# Side-chain requirements of a minibinder for ribosomal protein L30

A binder for this site must cover exposed hydrocarbon without stranding the polar groups mixed in with it. On the 50S ribosomal protein L30 of Candidatus Woesearchaeota, the site combines phenylalanine, proline and aliphatic side chains with hydroxyls, amides and carboxylates, which need new partners wherever water is displaced.

Target sequence: MAKKQKAQDQQVVGEDSTLKELRQKITDNKVVLGTERVLKALREQAVERVLVARNCPDQIRNDLVHYAALVNIPIITLGLNNEELGVFCKKNFFVSVLATQ

Starting design, a 76-residue minibinder: PSRVDYLEEFLRRLGVSESSRRYLLELVEMVRRSGDESREAVEGLIKEARDYINYLGDERVKREFERFVRELRRMQ

Predicted starting complex, target first:
Amino acid sequence: MAKKQKAQDQQVVGEDSTLKELRQKITDNKVVLGTERVLKALREQAVERVLVARNCPDQIRNDLVHYAALVNIPIITLGLNNEELGVFCKKNFFVSVLATQ
Amino acid sequence: PSRVDYLEEFLRRLGVSESSRRYLLELVEMVRRSGDESREAVEGLIKEARDYINYLGDERVKREFERFVRELRRMQ
């Protein structure tokens, strides 16, 4: 009983919290969209976190993991695919990769 | 043929790896399944495809893609 309730609270807070933080960053214009722009921002060390869509290509994900690790920036895989993430960002295009600043 | 049909045919012939072609064609399939093939939907598809193609870093592929996009946009 207690273990089940703790897991539910953590699961709700975990995914919802990440999306709430992302929503706030979008509102504040503190997001970078697109693989090339995110890689550039990582090289300039102007990134808080990297977030990728569920269907982000493995080649891209592996590169992001590599470069994010060099500058100690976390990378998170969202449960949204790139179409859903684009809608979440209020864009008329797919978003596979983004970074918060 | 629709703009999406032309784009799909182009992507099938584009000189990229099989895994890259599969991803690009997946984007086309997502647009087809959405039921929205408006100018805006096609432009959104092109924008994501461009982001991926730029990431691949092959200037010849990039030029071929941008040449095709210019032709696609001229179609009324």
């Amino acid at each position: 009983m207690a273990k089940k309730q703790k897991a539910q609270d953590q699961q709700v807070v975990g995914e919802d919290s990440t999306l709430k933080e992302l929503r706030q960053k979008i509102t504040d214009n503190k997001v970078v969209l697109g693989t090339e722009r995110v890689l550039k921002a990582l090289r300039e060390q102007a990134v808080e976190r990297v977030l990728v869509a569920r269907n982000c290509p493995d080649q891209i994900r592996n590169d992001l993991v590599h470069y994010a690790a060099l500058v100690n920036i976390p990378i998170i895989t969202l449960g949204l695919n790139n179409e859903e993430l684009g809608v979440f960002c209020k864009k008329n295009f797919f978003v596979s990769v983004l970074a918060t600043q | 043929p629709s703009r999406v049909d032309y784009l799909e045919e182009f992507l099938r012939r584009l000189g990229v790896s099989e895994s890259s072609r599969r991803y690009l064609l997946e984007l086309v399939e997502m647009v087809r399944r959405s039921g929205d093939e408006s100018r805006e939907a096609v432009e959104g598809l092109i924008k994501e495809a461009r982001d991926y193609i730029n990431y691949l870093g092959d200037e010849r592929v990039k030029r071929e893609f941008e040449r095709f996009v210019r032709e696609l946009r001229r179609m009324q």

All structures and outcomes here reflect a computational prediction of the interface, and none comes from an experiment. Each variant is made from the running best and compared with it.

At the start, Tyr23, Leu27 and Val31 of binder helix 2 meet the target, as do Lys47, Glu48, Asp51, Tyr52 and Tyr55 of binder helix 3.

## Helix 3 and the target surface along it

The first variant is E29R+L56V. Binder Glu29, in helix 2, has no persistent target contact, and Leu56, in helix 3, only grazes target Gln59. The pair is predicted to improve binding and becomes the running best. Val56 now rests against Gln59 and binder Tyr55 reaches target Glu36, while Arg29 finds no lasting partner. Binder Val31 leaves target Phe94, and binder Asp51 loses its hydrogen bonds to target Thr35. Valine may fit this edge better, but neither edit can be credited separately.

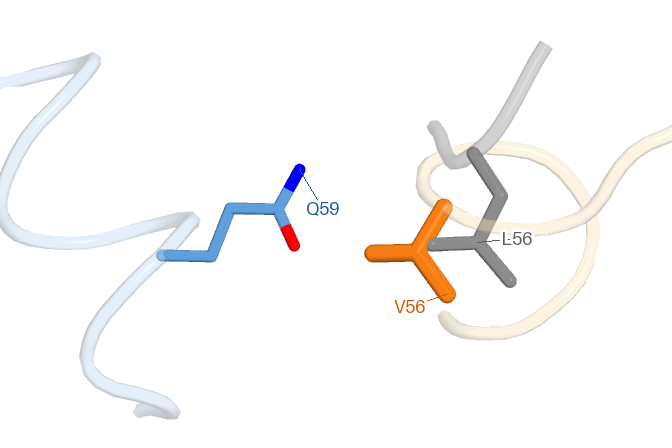
L56V beside target Gln59, with the old side chain in gray, the new one in orange and the target in blue. Each close-up shows one of several predicted models, with close polar atoms joined by dashes; a bond that most other predictions lack is treated as absent in the text.

Y55L replaces a helix 3 tyrosine that lies against target Thr35, Glu36, Leu39 and Ile60 and hydrogen-bonds to Asp63. Predicted binding is greatly reduced, and the binder can no longer be placed reliably. Leucine probably lacks the reach to span this patch, and it offers the aspartate no hydrogen bond.

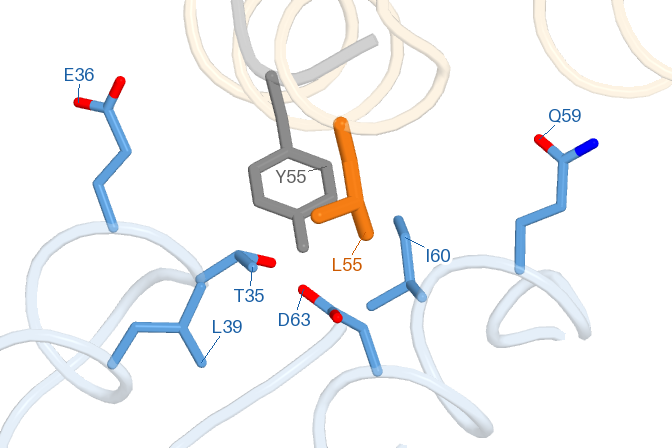
Y55L among target Thr35, Glu36, Leu39, Gln59, Ile60 and Asp63.

In E26Q+Y52M, the edits fall on helix 2 Glu26, which brushes target Asn55, and helix 3 Tyr52, which covers target Pro57 and Ile60. The calculation strongly disfavors this variant and yields no dependable binding geometry. A flexible methionine may substitute poorly for a flat ring, although the glutamine could also contribute.

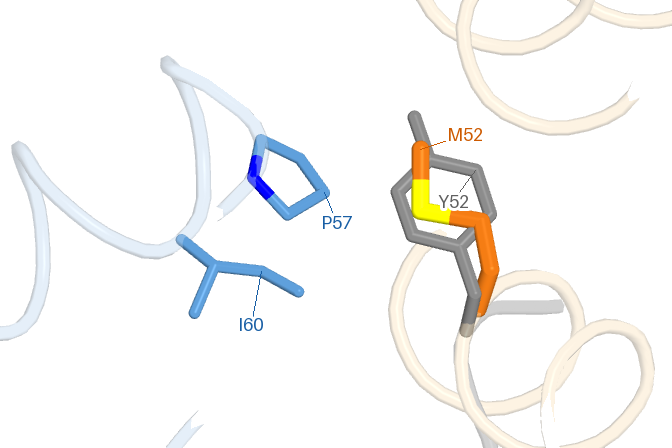
Y52M near target Pro57 and Ile60, with the variant superimposed on the earlier design's pose.

Y52L changes only the tyrosine over target Pro57 and Ile60. The variant is predicted to bind more weakly, and its position on the target is uncertain. Aromatic faces often stack well on proline rings, so hydrophobicity alone may be insufficient here.

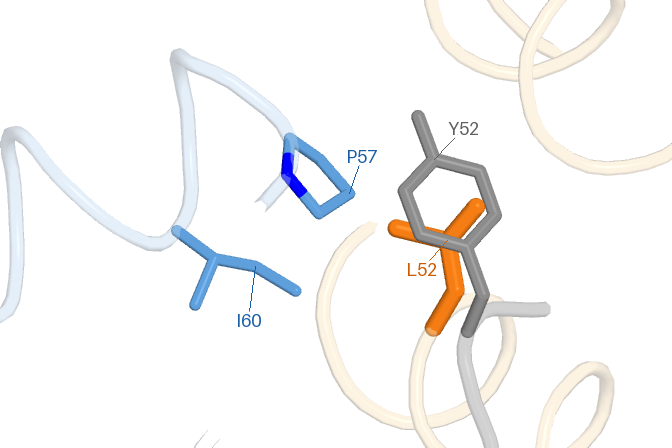
Y52L beside target Pro57 and Ile60.

E48K reverses the charge of a helix 3 glutamate that leans on target Phe94 and hydrogen-bonds to Ser96. This is predicted to impair binding severely, leaving no well-defined complex. Lysine cannot accept a hydrogen bond from the serine, which is a plausible cause.

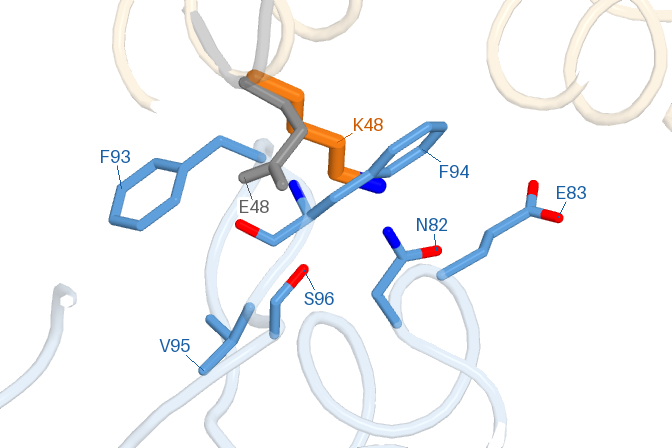
E48K, overlaid on the earlier design's pose, near target Asn82, Glu83, Phe94 and Ser96.

G15P+Y52F alters a binder loop glycine with no stable target contact and removes the hydroxyl from the ring over target Pro57 and Ile60. Predicted binding is reduced. Phe52 keeps the ring's contacts, while binder Tyr55 loses touch with target Glu36. These small changes do not clearly explain the result, and either the missing hydroxyl or the stiffened loop could be responsible.

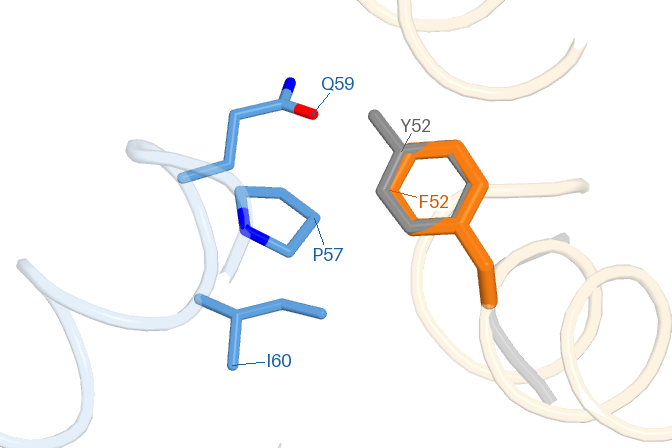
Y52F with target Pro57, Gln59 and Ile60.

D51L replaces a helix 3 aspartate that has no consistent target contact in the running best, although it bonds to target Thr35 in the starting design. The edit is heavily disfavored by the calculation, and no trustworthy pose emerges. The position lies near polar backbone and side-chain groups of target Gly34, Thr35 and Glu36, which leucine might shield from water without satisfying.

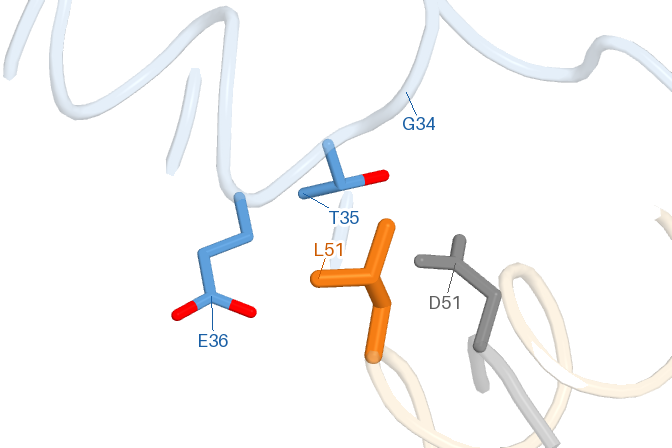
D51L near target Gly34, Thr35 and Glu36.

## The target's phenylalanine loop and its surroundings

K47P puts proline in place of a helix 3 lysine that rests on target Phe93. The variant is predicted to bind much more tightly and is carried forward as the running best. Pro47 retains the Phe93 contact, and its neighbors engage the loop: binder Gly44 forms a backbone-to-backbone hydrogen bond with target Phe94, binder Leu45 packs against that residue, and binder Glu48 bonds to the backbone of target Ser96. Binder Tyr55 gives up target Glu36. Proline usually disturbs a helix, but here its compact ring, or a local change in helix shape, may let the backbones approach more closely.

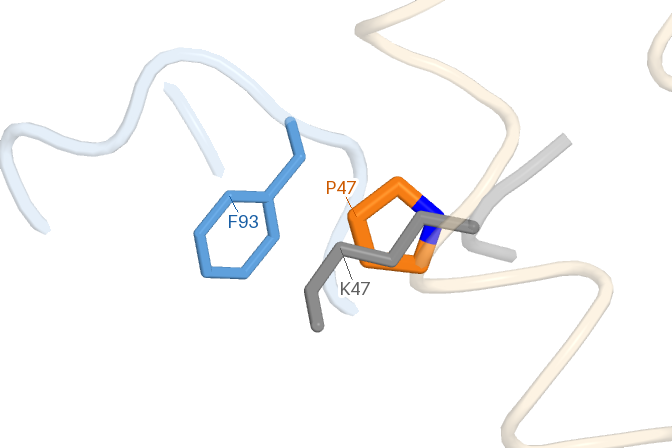
K47P beside target Phe93.

Y23F removes the hydroxyl of a helix 2 tyrosine that sits on target Pro57 and hydrogen-bonds to Asn82 and Ser96. The edit is predicted to impair binding. Phe23 keeps only the proline contact, binder Glu48 picks up target Asn82, and binder Leu45 parts from target Phe94. The hydroxyl appears to supply a polar link that this rearrangement cannot replace.

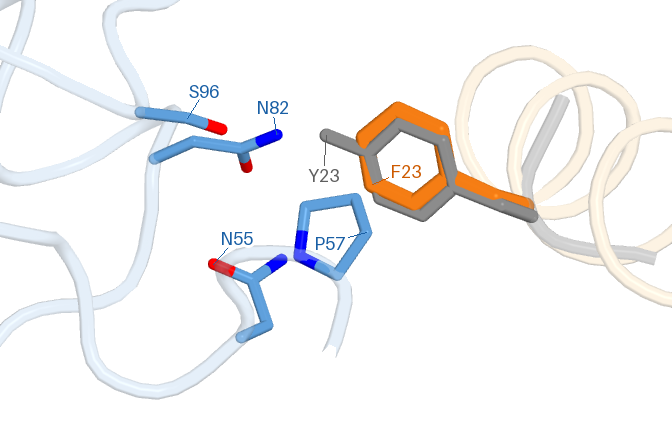
Y23F among target Asn55, Pro57, Asn82 and Ser96.

D51E+Y52H changes adjacent helix 3 residues. In the running best, Asp51 again contacts target Gly34 and bonds to the backbone and side chain of Thr35, while Tyr52 covers target Pro57 and Ile60. Predicted binding is reduced. Glu51 keeps the backbone bond but loses the one to the threonine hydroxyl, and His52 touches Pro57 without reaching Ile60. Either the longer acid or the smaller ring could account for the loss.

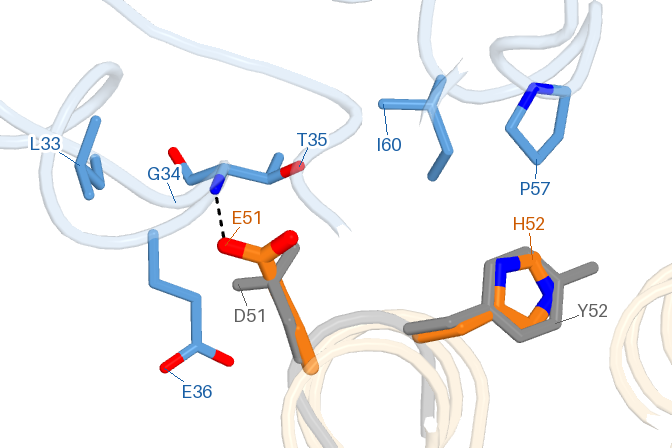
D51E+Y52H with target Gly34, Thr35, Pro57 and Ile60.

P47A+E48R replaces both the proline on target Phe93 and the glutamate that engages target Phe94 and Ser96. Binding is predicted to be far weaker, with no reliable arrangement of the chains. The resemblance to E48K suggests that a cation is unsuitable at binder position 48, though removing the proline may add to the cost.

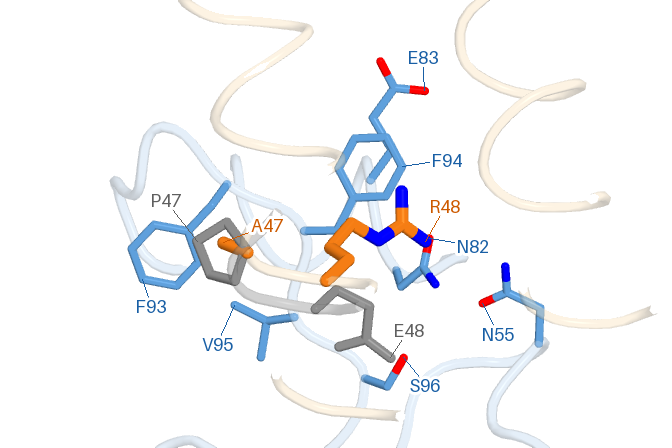
P47A+E48R, superimposed on the earlier design's pose, near target Asn82, Phe93, Phe94 and Ser96.

L27Y enlarges a helix 2 residue that lies against target Phe94. Predicted binding is sharply reduced, and the complex is too uncertain for contacts to be assigned. The space beside the phenylalanine may be too confined for a rigid ring with a polar tip.

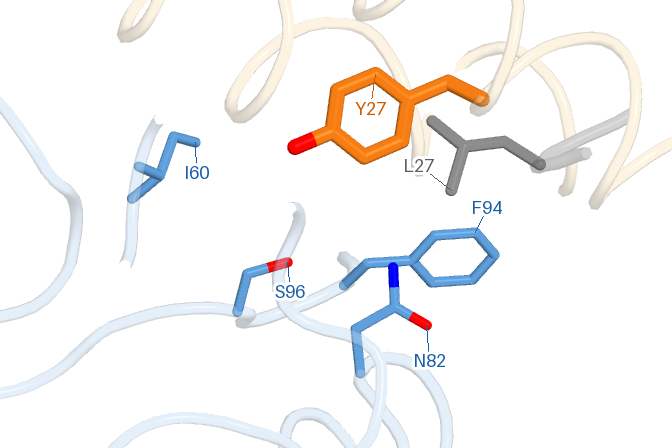
L27Y among target Ile60, Asn82, Phe94 and Ser96.

One turn along helix 2, M30Q replaces a methionine that also touches target Phe94. Predicted binding is essentially unchanged, and the running best keeps Met30. Gln30 maintains the contact and adds a hydrogen bond to target Asn82. The new bond may only repay the cost of taking the amide out of water.

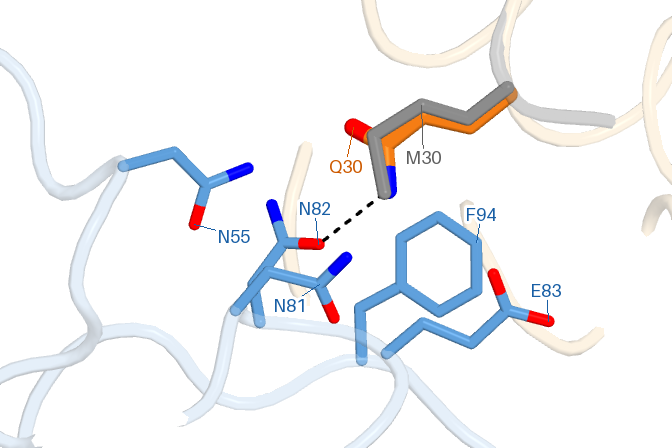
M30Q near target Asn81, Asn82, Glu83 and Phe94.

G44A+P47R edits the helix 3 glycine whose backbone bonds to target Phe94, together with the proline on target Phe93. The calculation disfavors the pair. Arg47 still contacts Phe93, but Ala44 merely skims target Asn92 and Phe94, without the backbone bond. Binder Met30 moves from Phe94 to target Glu83, binder Leu45 also leaves Phe94, and binder Tyr23 loses its bond to target Ser96, while binder Val56 gains target Gln59. The binder seems to sit less closely against the loop, through either edit or both.

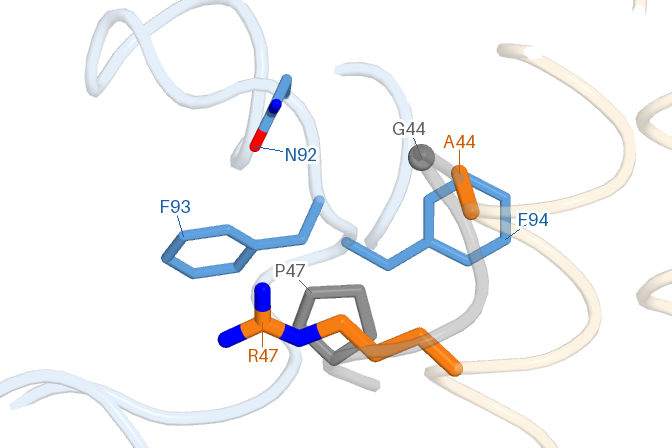
G44A+P47R beside target Asn92, Phe93 and Phe94.

Y23W substitutes an indole for the phenol that contacts target Pro57, Asn82 and Ser96. This variant is predicted to bind more weakly. Trp23 stays on Pro57 but bonds to the backbone of target Asn55 instead. Binder Glu48 gains a bond to target Asn82, and binder Tyr55 meets target Gln59. As with Y23F, the likely cost is the tyrosine hydroxyl, which can both donate and accept hydrogen bonds.

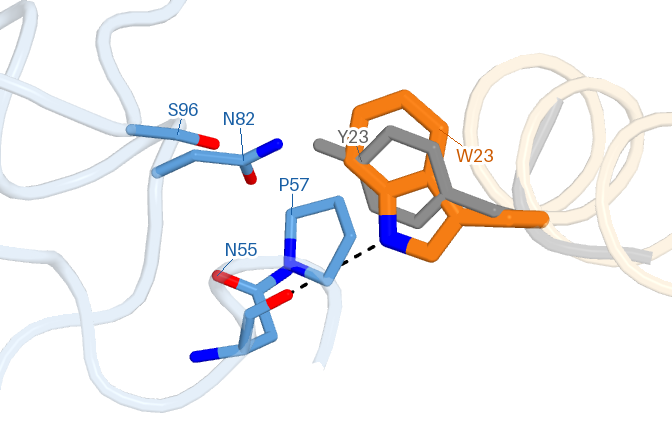
Y23W with target Asn55, Pro57, Asn82 and Ser96.

## The surface around target Thr35

S17A+D51E combines an edit at binder loop residue Ser17, which has no regular target partner, with a lengthening of the aspartate on target Gly34 and Thr35. Together they are predicted to impair binding. Ala17 remains unengaged, and Glu51 again bonds to the Thr35 backbone but not its hydroxyl. Binder Glu48 loses its packing and backbone bond with target Ser96, and binder Tyr55 trades target Leu39 for Gln59. The longer acid may displace helix 3, although a contribution from the loop edit is possible.

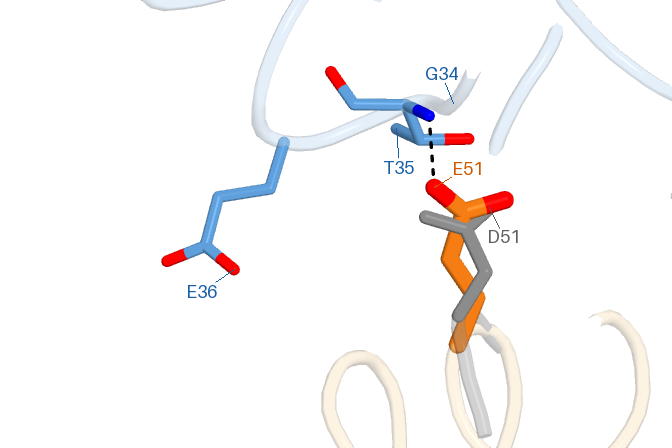
D51E beside target Gly34, Thr35 and Glu36.

In G44Y+Y55M, the residues replaced are the glycine bonded to target Phe94 and the tyrosine spanning target Thr35, Leu39, Ile60 and Asp63. Predicted binding is reduced. Tyr44 preserves the backbone bond and packs against target Asn92 and Phe94, while Met55 keeps the old contacts except those with Asp63. Binder Val31 regains Phe94, and binder Asp51 and Asn54 bond to target Glu36, the former through the glutamate's backbone. Losing Asp63 may outweigh these additions, consistent with Y55L, but the effect of G44Y is not isolated.

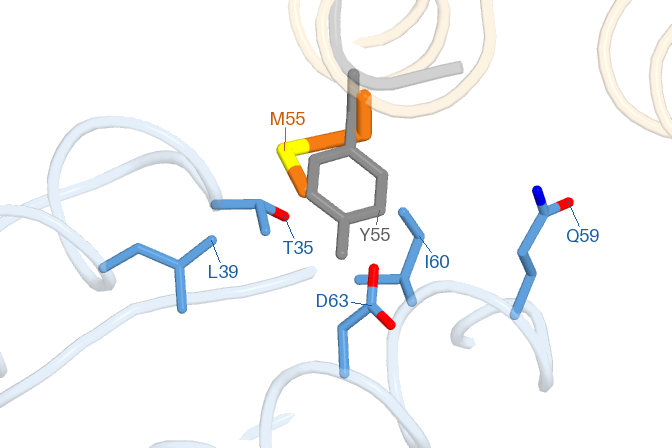
Y55M among target Thr35, Leu39, Gln59, Ile60 and Asp63.

D51E alone adds a methylene to the aspartate that contacts target Gly34 and bonds to Thr35. It is disfavored by the calculation. Glu51 retains Gly34 and the bond to the Thr35 backbone but loses its other threonine contacts, and binder Glu48 again loses its packing and backbone bond with target Ser96. Because the charge is the same, side-chain length is the likely cause, and it may also underlie both paired variants containing this edit.

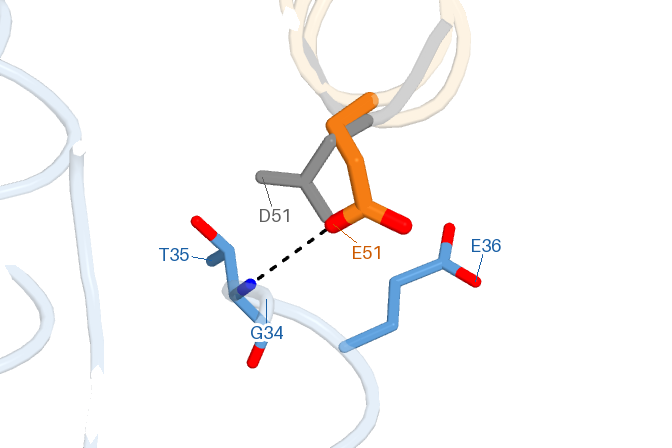
D51E with target Gly34, Thr35 and Glu36.

## The interface as a whole

The best design overall is E29R+K47P+L56V. It is predicted to bind far more tightly than the starting design, and its interface is modelled with confidence.

Final sequence: PSRVDYLEEFLRRLGVSESSRRYLLELVRMVRRSGDESREAVEGLIPEARDYINYVGDERVKREFERFVRELRRMQ

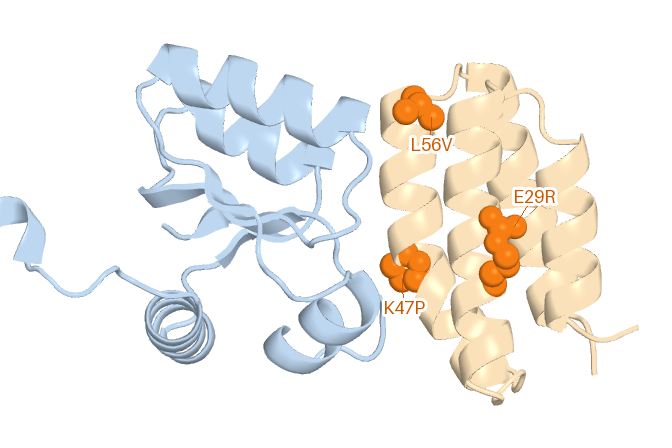
The final complex, with the target in pale blue, the binder in pale orange and side chains that differ from the start as orange spheres.

The predictions favor a binder that fits closely against the target's phenylalanine loop. Binder Pro47 meets target Phe93, the backbone of binder Gly44 bonds to target Phe94, and binder Leu27, Met30 and Leu45 pack around that residue, with glutamine serving about as well at position 30.

The polar groups appear to need precisely matched partners: binder Tyr23 for target Asn82 and Ser96, binder Glu48 for target Ser96, and the short carboxylate of binder Asp51 for target Thr35. Tyrosine is also preferred at binder position 52, over target Pro57 and Ile60, and at position 55, where it covers target Leu39 and Ile60 and reaches Asp63.

The calculations argue against a positive charge at binder position 48, a bulky ring at 27, a longer or nonpolar residue at 51, loss of the hydroxyl at 23, and aliphatic replacements at 52 or 55. Added contacts alone do not ensure better predicted binding, particularly when they come at the expense of these pairings.